# Tuning a minibinder against a Nocardia puris primase/polymerase domain protein

The target is the DNA primase/polymerase bifunctional N-terminal domain-containing protein from Nocardia puris, and the sequence used here may cover only one domain. Its binding site combines helical stretches with nearby loops, presenting a mixture of nonpolar, polar and charged side chains. The binder is a 63-residue minibinder that meets this surface with a sheet of strands.

Target sequence: MPEMSGFIGSCVTPHEVAYVYRERLGLPVDQNDVNLSVLTSDRLGVVEMPEPVGRLVSRHLPTAAVLGHPRRRQWRFLVRPSRVVIGELTARALAERGVITLAPDSRVPLPTSSHTGWYWITAPRRAPDTNTGTGSGSGSGVMVLPPSDQILNAAKSASYQALPLIPNREVRLP

Starting binder: MKIETYPYRDSNGILVLEIAIEEMVKVDGKLEDLYIWIYIYESGSIEIYISLGKEYNLIIRIA

Predicted structure:
């Protein structure tokens, strides 16, 4: 099969692009939406952050699927929503640093053959089809998504590295 | 001052105690947000993240 970008470029209709996303990449694309998007859910989350933060996170988690918007300077990481509870203080402090978990049922536009402003920095990948057998039908592999708490922890640390180095940035205590 | 405490097991199975603290403090006559996160891991390691306003960030790691 051609690479994802080449395969999408050969598609002529929104239905063909939606089929590639849904069946080849495992993204739950809404077939009734001509603008090709996914909704966040209990199985698919998104953590948005400033591009400089995202670049550092991506270095630590290089296989994480990432959407970028160059004009907005925002990166969006596709994640598996974690059962780890995020407290209100922590969520607010992260949001002040530009690190936001999108609410459930948020619409997330996907790159198409026509430019939408969003592009894949790292495309999502499916796990090998090991547990569902031969997989001649739909959904044979599971999309590989890091848990959201892993991405949030990386983003918190990365956001602290966005400031100039200060002599007392790391202090050891007895 | 606001304090939230969250014991949990992270997605890697590591037991973690998170303590989050928010306080408004005066710095040179201006109110600034002080945020402190304390992470205590089952290994005994501790990480502390401190921010004051938008300019001062500090990470403390205790092995």
């Amino acid at each position: 099969m051609p690479e994802m970008s080449g395969f999408i470029g050969s598609c002529v209709t929104p239905h063909e692009v939606a089929y590639v996303y849904r069946e080849r990449l495992g993204l739950p694309v809404d077939q009734n939406d001509v603008n090709l998007s996914v909704l966040t859910s209990d199985r698919l989350g998104v953590v948005e952050m400033p591009e400089p933060v995202g670049r550092l996170v991506s270095r630590h988690l290089p296989t994480a699927a990432v959407l970028g918007h160059p004009r907005r300077r925002q990166w969006r990481f596709l994640v598996r929503p974690s059962r780890v509870v995020i407290g209100e203080l922590t969520a607010r402090a992260l949001a002040e640093r530009g690190v936001i978990t999108l609410a459930p049922d948020s619409r997330v536009p996907l790159p198409t053959s026509s430019h939408t402003g969003w592009y894949w920095i790292t495309a999502p990948r499916r796990a090998p089809d090991t547990n569902t057998g031969t997989g001649s039908g739909s959904g044979s592999g599971v999309m590989v998504l890091p848990p959201s708490d892993q991405i949030l922890n990386a983003a918190k640390s990365a956001s602290y590295q966005a400031l100039p180095l200060i002599p007392n940035r790391e202090v050891r205590l007895p | 001052m606001k304090i939230e405490t969250y014991p949990y097991r992270d997605s890697n199975g590591i037991l973690v105690l998170e303590i989050a603290i928010e306080e408004m403090v005066k710095v040179d006559g201006k109110l600034e947000d002080l945020y402190i996160w304390i992470y205590i891991y089952e290994s005994g390691s501790i990480e502390i993240y401190i921010s004051l306003g938008k300019e001062y960030n500090l990470i403390i790691r205790i092995a």

All structures and binding outcomes here are computed predictions, not laboratory measurements. Each candidate carries one mutation in the binder and is compared with the parent sequence, meaning the best design up to that point.

## Around the target's Tyr160

Ile50Val, in the binder's fourth strand, leaves predicted affinity about the same. Ile50 only grazes the target's Tyr160, so removing a methyl group plausibly costs little. The candidate cannot be placed reliably on the target, which leaves the valine's contacts unknown, and the parent sequence is kept.

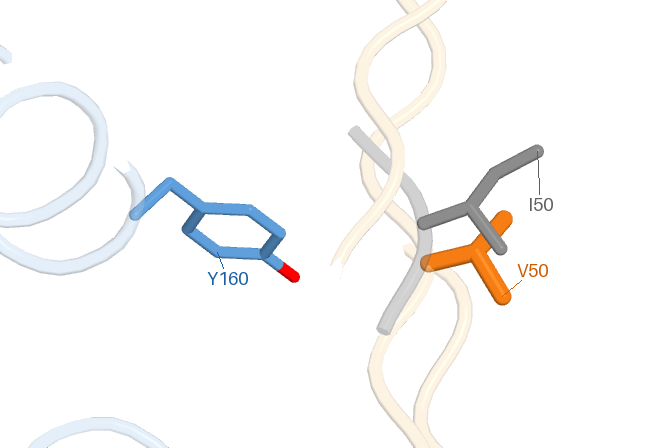
Ile50Val beside the target's Tyr160, with the old side chain in gray, the new one in orange and target residues in blue. Each close-up shows one of several predicted models, with close polar atoms joined by dashes; only those that persist from model to model count as bonds in the text.

Next door, Ser51Glu lowers predicted affinity and is set aside. The small serine rests against the target's Tyr160. A longer, charged side chain may be hard to accommodate there, but with no dependable model of this candidate's complex, that remains a guess.

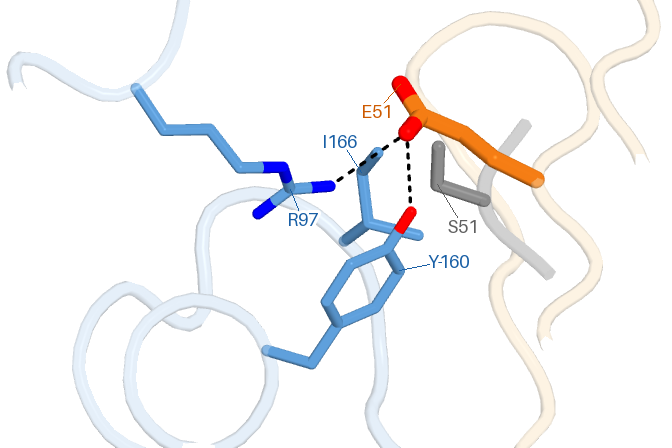
Ser51Glu with the target's Arg97, Tyr160 and Ile166.

With Tyr49Phe, on the same strand, predicted affinity is essentially unchanged. Both rings lie against the target's Ser157 and Tyr160. The phenylalanine also reaches the target's Lys156, and binder Ser51 gains a hydrogen bond to target Arg97. The hydroxyl seems dispensable, but the added contacts bring no clear benefit, so Tyr49 stays.

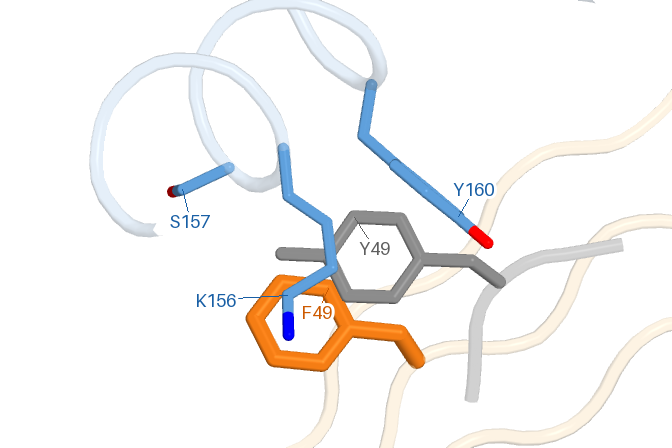
Tyr49Phe with the target's Lys156, Ser157 and Tyr160.

Trp37Phe, in the third strand, raises predicted affinity and joins the parent sequence. The tryptophan hydrogen-bonds to the target's Thr90 and sits against Thr90, Ala93, Lys156 and Tyr160. Phenylalanine gives up that bond and the Tyr160 contact, keeps the others and adds target Leu89. A smaller, wholly nonpolar ring apparently fits this patch well enough to outweigh a lost hydrogen bond.

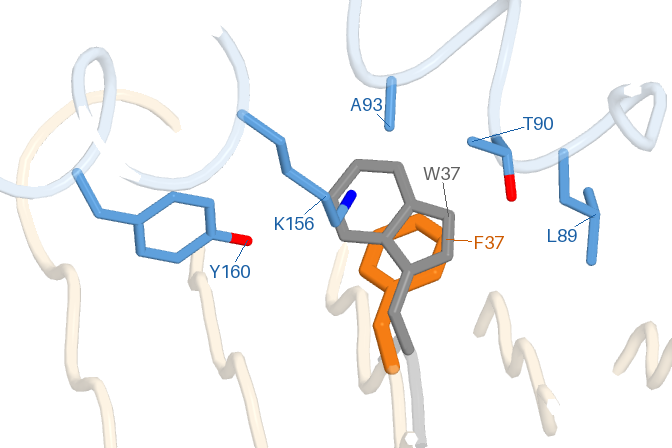
Trp37Phe among the target's Leu89, Thr90, Ala93, Lys156 and Tyr160.

## The first strand and the middle of the sheet

Predicted affinity is higher with Tyr6Asn, a first-strand mutation that is also carried forward. Tyrosine leans on the target's Gly87, whereas asparagine hydrogen-bonds to the backbone of target Val85. Loops often leave backbone groups available for bonding, which may be why a short amide suits this spot better than a bulky ring.

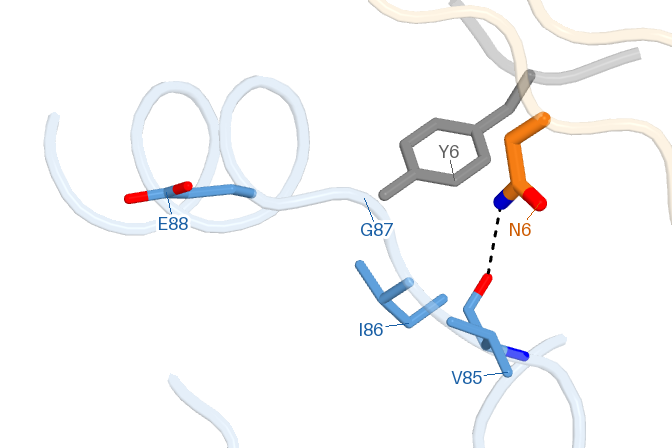
Tyr6Asn alongside the target's Val85, Ile86, Gly87 and Glu88.

Tyr39Phe, in the third strand, gives lower predicted affinity and is not kept. The ring still touches the target's Lys156, but without a hydroxyl it cannot hydrogen-bond to it. Other contacts change too: binder Asn6 loses its bond to target Val85, binder Ser11 loses its bond to target Ser82, and binder Tyr8 trades the target's Val84 for Asn153 and Lys156. The cost may therefore be partly local and partly indirect.

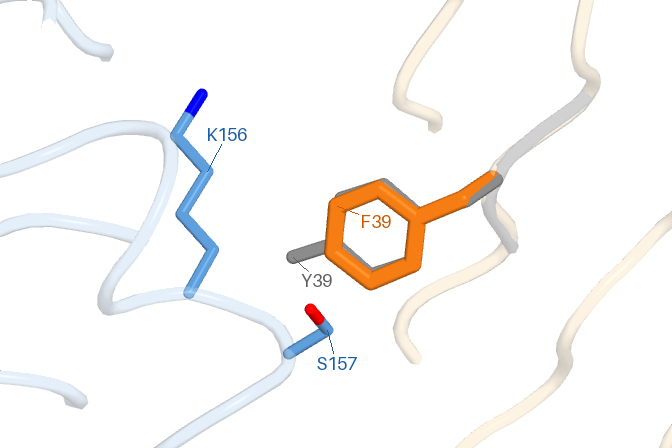
Tyr39Phe near the target's Lys156 and Ser157, with the old binder superimposed on the new pose.

Predicted affinity is much lower for Phe37Val, so phenylalanine remains. Its ring spans the target's Leu89, Thr90, Ala93 and Lys156, while valine holds no lasting contact. The binder also shifts on the target, and its Lys2 and Glu4 lose their respective holds on target Leu89 and the Glu88 backbone. Valine is nonpolar, but probably too short to fill this central space.

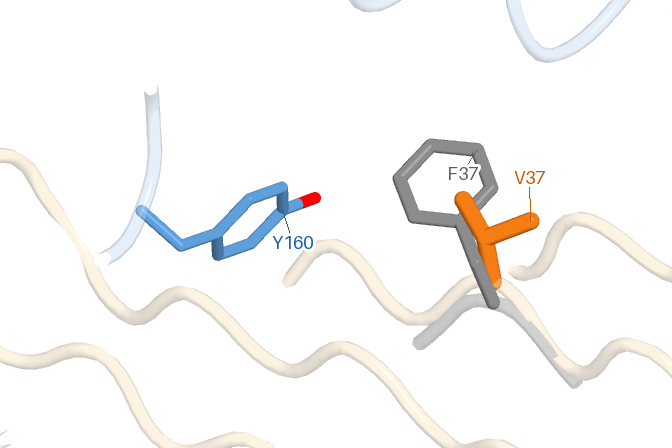
Phe37Val and the target's Tyr160, with the old binder overlaid on the new pose.

Glu18Leu, in the second strand, sharply lowers predicted affinity and is dropped. Glutamate accepts a hydrogen bond from the target's Thr90, which a leucine side chain cannot do. This suggests that a polar partner matters here, although the candidate's placement is too uncertain to show what the leucine does.

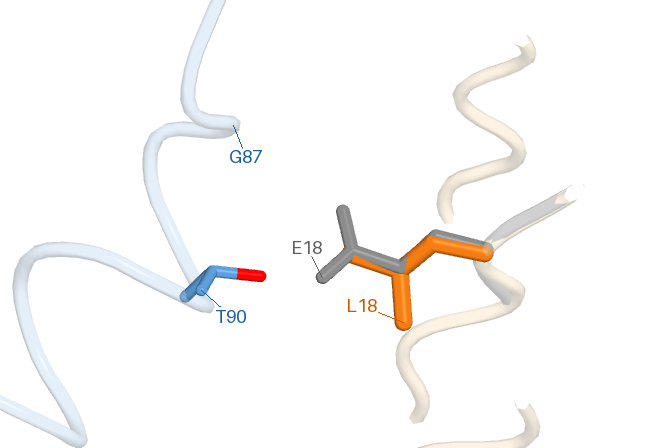
Glu18Leu near the target's Gly87 and Thr90, with the candidate superimposed on the earlier design's pose.

## The fifth and third strands

Glu55Leu, in the fifth strand, makes no appreciable difference to predicted affinity, and the parent sequence stands. Glutamate just brushes the target's Pro164, and leucine is similarly loose against Leu165 and Ile166. The same substitution that is so costly at binder position 18 is tolerated here, presumably because this position lies at the fringe of the interface.

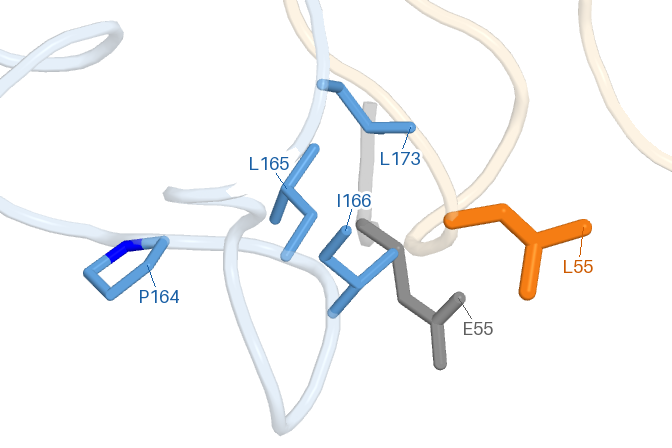
Glu55Leu with the target's Pro164, Leu165, Ile166 and Leu173.

The third-strand candidate Tyr35Pro has far lower predicted affinity and goes no further. Tyrosine lies against the target's Ala93 and Glu96 and hydrogen-bonds to the latter, while proline makes no persistent contact. New bonds from binder Glu18 and Asn57 to the target's backbone do not make up the loss. Proline also lacks the backbone amide hydrogen used in strand pairing, so it may disturb the sheet itself.

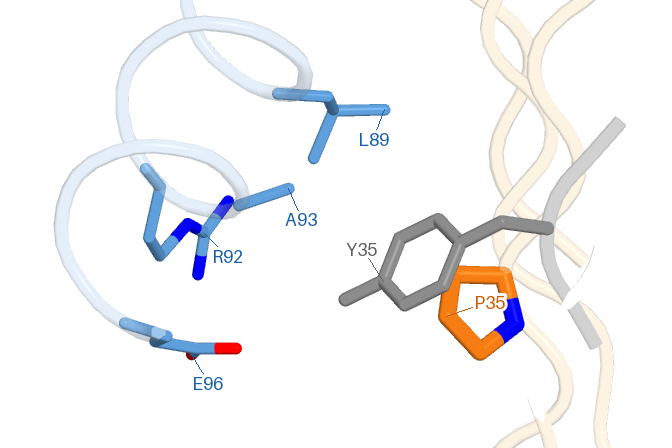
Tyr35Pro with the target's Leu89, Arg92, Ala93 and Glu96.

Phe37His lowers predicted affinity and is not adopted. Histidine touches and hydrogen-bonds to the target's Thr90 but lacks phenylalanine's contacts with Leu89, Ala93 and Lys156. Binder Tyr35 also loses its bond to target Glu96. Both histidine and tryptophan bond to Thr90 yet trail phenylalanine, and valine falls well behind it, so a nonpolar ring of the appropriate size seems to matter most.

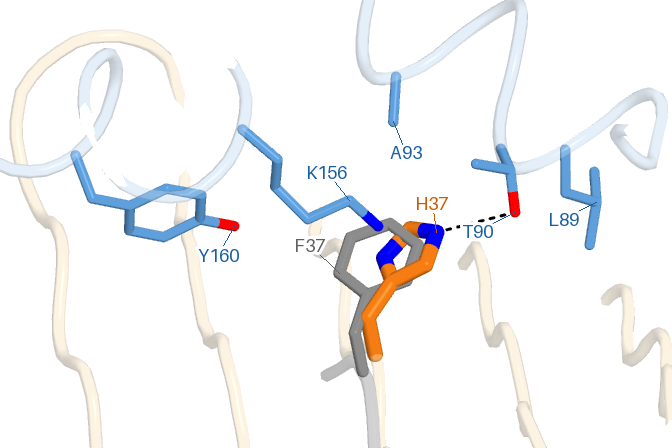
Phe37His among the target's Leu89, Thr90, Ala93, Lys156 and Tyr160.

With Asp33Lys, also in the third strand, predicted affinity is much higher, and this candidate becomes the parent sequence. Aspartate places a negative charge near the target's negatively charged Glu96, whereas lysine forms a salt bridge with it. Turning a repulsion into an attraction likely explains the large gain, even though the lysine comes close to the target's positive Arg92.

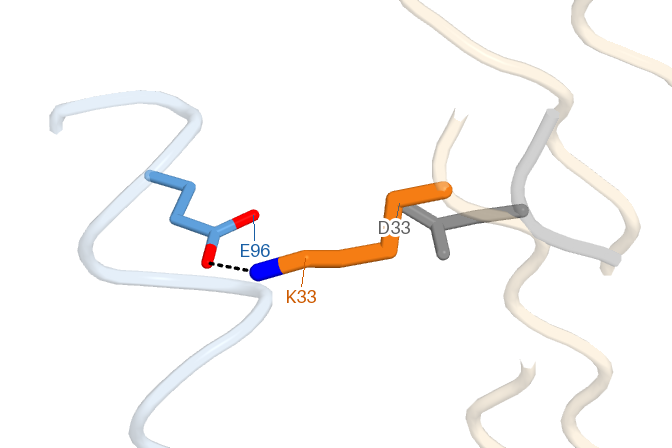
Asp33Lys and the target's Glu96.

Tyr39Phe, now made in the parent sequence carrying Lys33, again lowers predicted affinity, and Tyr39 is retained. As before, the ring stays against the target's Lys156 while the hydrogen bond disappears. The accompanying changes differ, with binder Phe37 now losing touch with that lysine. Since the missing bond is common to both candidates, it is the likeliest cause.

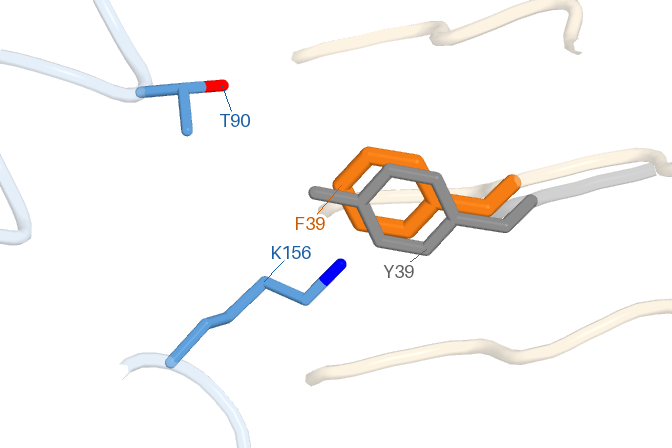
Tyr39Phe with the target's Thr90 and Lys156.

Predicted affinity holds about level with Tyr56Ile, in the fifth strand, and the parent sequence is unchanged. Tyrosine rests on the target's Arg169, while isoleucine finds no stable partner. That contact with a target loop appears to contribute little: a visible contact is not always an important one.

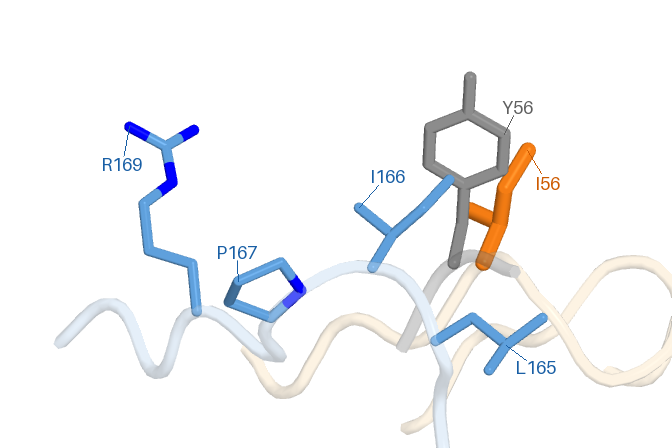
Tyr56Ile beside the target's Leu165, Ile166, Pro167 and Arg169.

## Polar contacts from the loop and strands

Ser11Arg, in the loop after the binder's first strand, brings much lower predicted affinity and is discarded. Serine tucks against the target's Pro147 and hydrogen-bonds to Ser82 and Asp149, with its backbone also bonding to Asp149. Arginine instead reaches the target's His60, Leu61 and Gln150, bonding to His60. Meanwhile binder Asn6 and Tyr8 lose their contacts with target Val85 and Val84, respectively. The long side chain probably cannot fit the serine's niche and unsettles the adjoining strand.

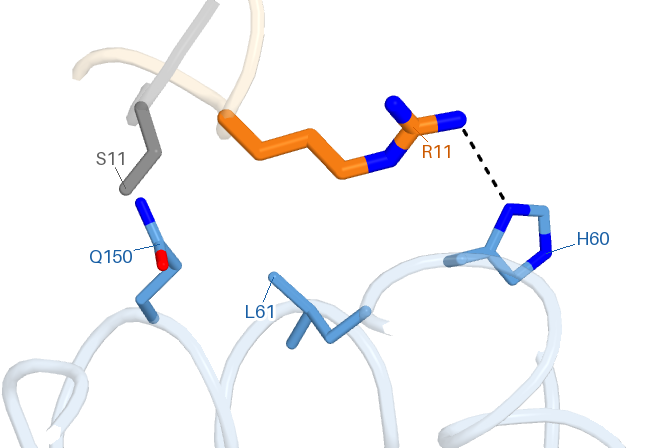
Ser11Arg with the target's His60, Leu61 and Gln150, the old binder overlaid on the new pose.

For Tyr39Gln, predicted affinity is lower, so tyrosine stays. Glutamine preserves a hydrogen bond to the target's Lys156 but no longer lies against it, and neither does binder Phe37. A new salt bridge from binder Glu18 to that lysine does not compensate. Taken with Tyr39Phe, this suggests that the position needs both a ring against the lysine's chain and a polar group for its tip.

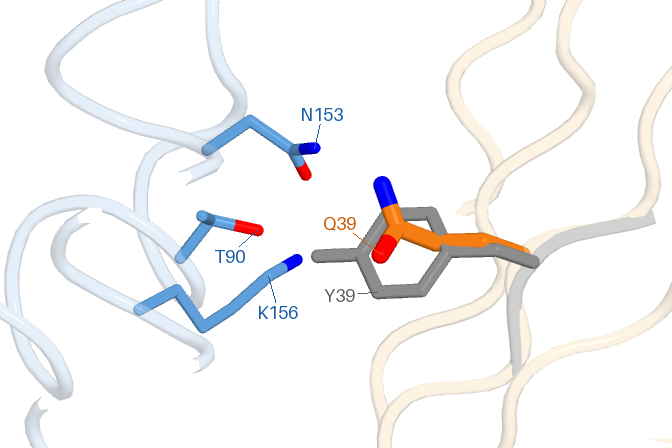
Tyr39Gln with the target's Thr90, Asn153 and Lys156.

Glu4Met, in the first strand, lowers predicted affinity and is left out. Methionine still contacts the target's Glu88 and Leu89, and it removes a negative charge from beside Glu88. However, it forfeits glutamate's hydrogen bonds to the backbone of those residues. Backbone amides at the start of a helix are good partners for a carboxylate, and here those bonds seem to outweigh the repulsion.

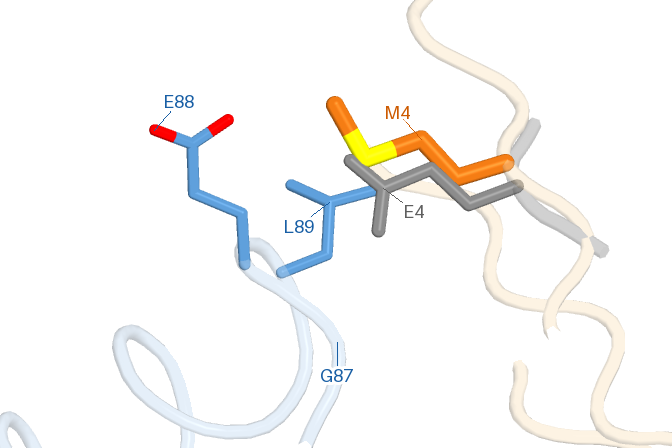
Glu4Met beside the target's Gly87, Glu88 and Leu89.

Predicted affinity is far lower with Glu22Trp, in the second strand, and the glutamate is kept. Glu22 lies against the target's Leu89 and forms a salt bridge with Arg92, despite the like charge of nearby Glu96. Tryptophan has no consistent contact. Binder Glu4 takes up a salt bridge with target Arg92 but loses its bond to the Glu88 backbone, and binder Lys2 leaves target Leu89. Lost charge and added bulk may both contribute.

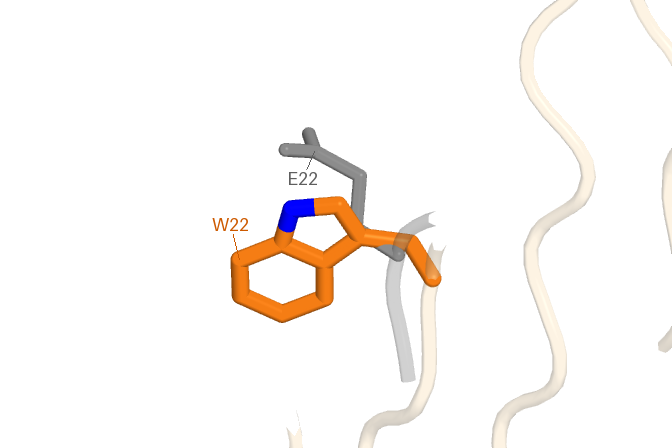
Glu22Trp with the old binder superimposed on the new pose and no target residue near enough to draw.

## What this target wants from a binder

The best design combines Tyr6Asn, Asp33Lys and Trp37Phe. Its predicted affinity is much higher than that of the starting binder, and its interface is modelled with confidence.

Final binder: MKIETNPYRDSNGILVLEIAIEEMVKVDGKLEKLYIFIYIYESGSIEIYISLGKEYNLIIRIA

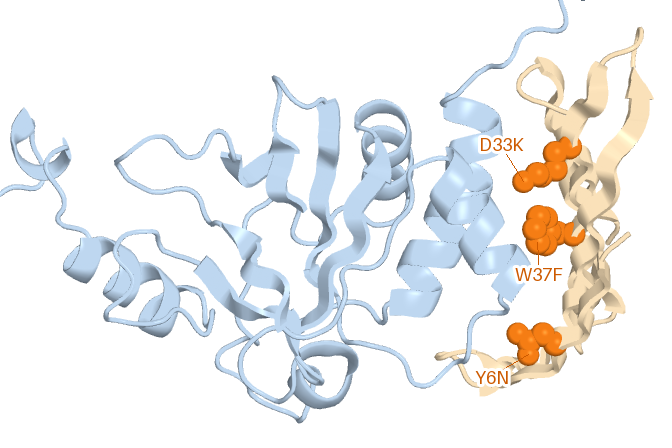
The whole final complex, with the target in pale blue, the binder in pale orange and the side chains that differ from the start as orange spheres.

At the center, the predictions favor a row of aromatic residues on the binder's third strand. Phe37 supplies a nonpolar ring for the target's Leu89, Thr90, Ala93 and Lys156. On either side, binder Tyr35 and Tyr39 combine packing with hydrogen bonds to target Glu96 and Lys156, respectively.

Around that row, they favor matched charges and well-placed polar groups: binder Lys33 opposite target Glu96, binder Glu22 opposite target Arg92, and binder Glu18 bonded to target Thr90. The binder's Glu4 and Asn6 engage the target's backbone, while its small Ser11 fits by the target's Ser82 and Asp149.

The mutations tried at binder positions 49, 50, 55 and 56 change predicted affinity little. The predictions disfavor a small or polar residue at 37, proline at 35, loss of either the ring or the hydroxyl at 39, glutamate at 51, bulky replacements at 11 and 22, and nonpolar substitutes for the glutamates at 4 and 18.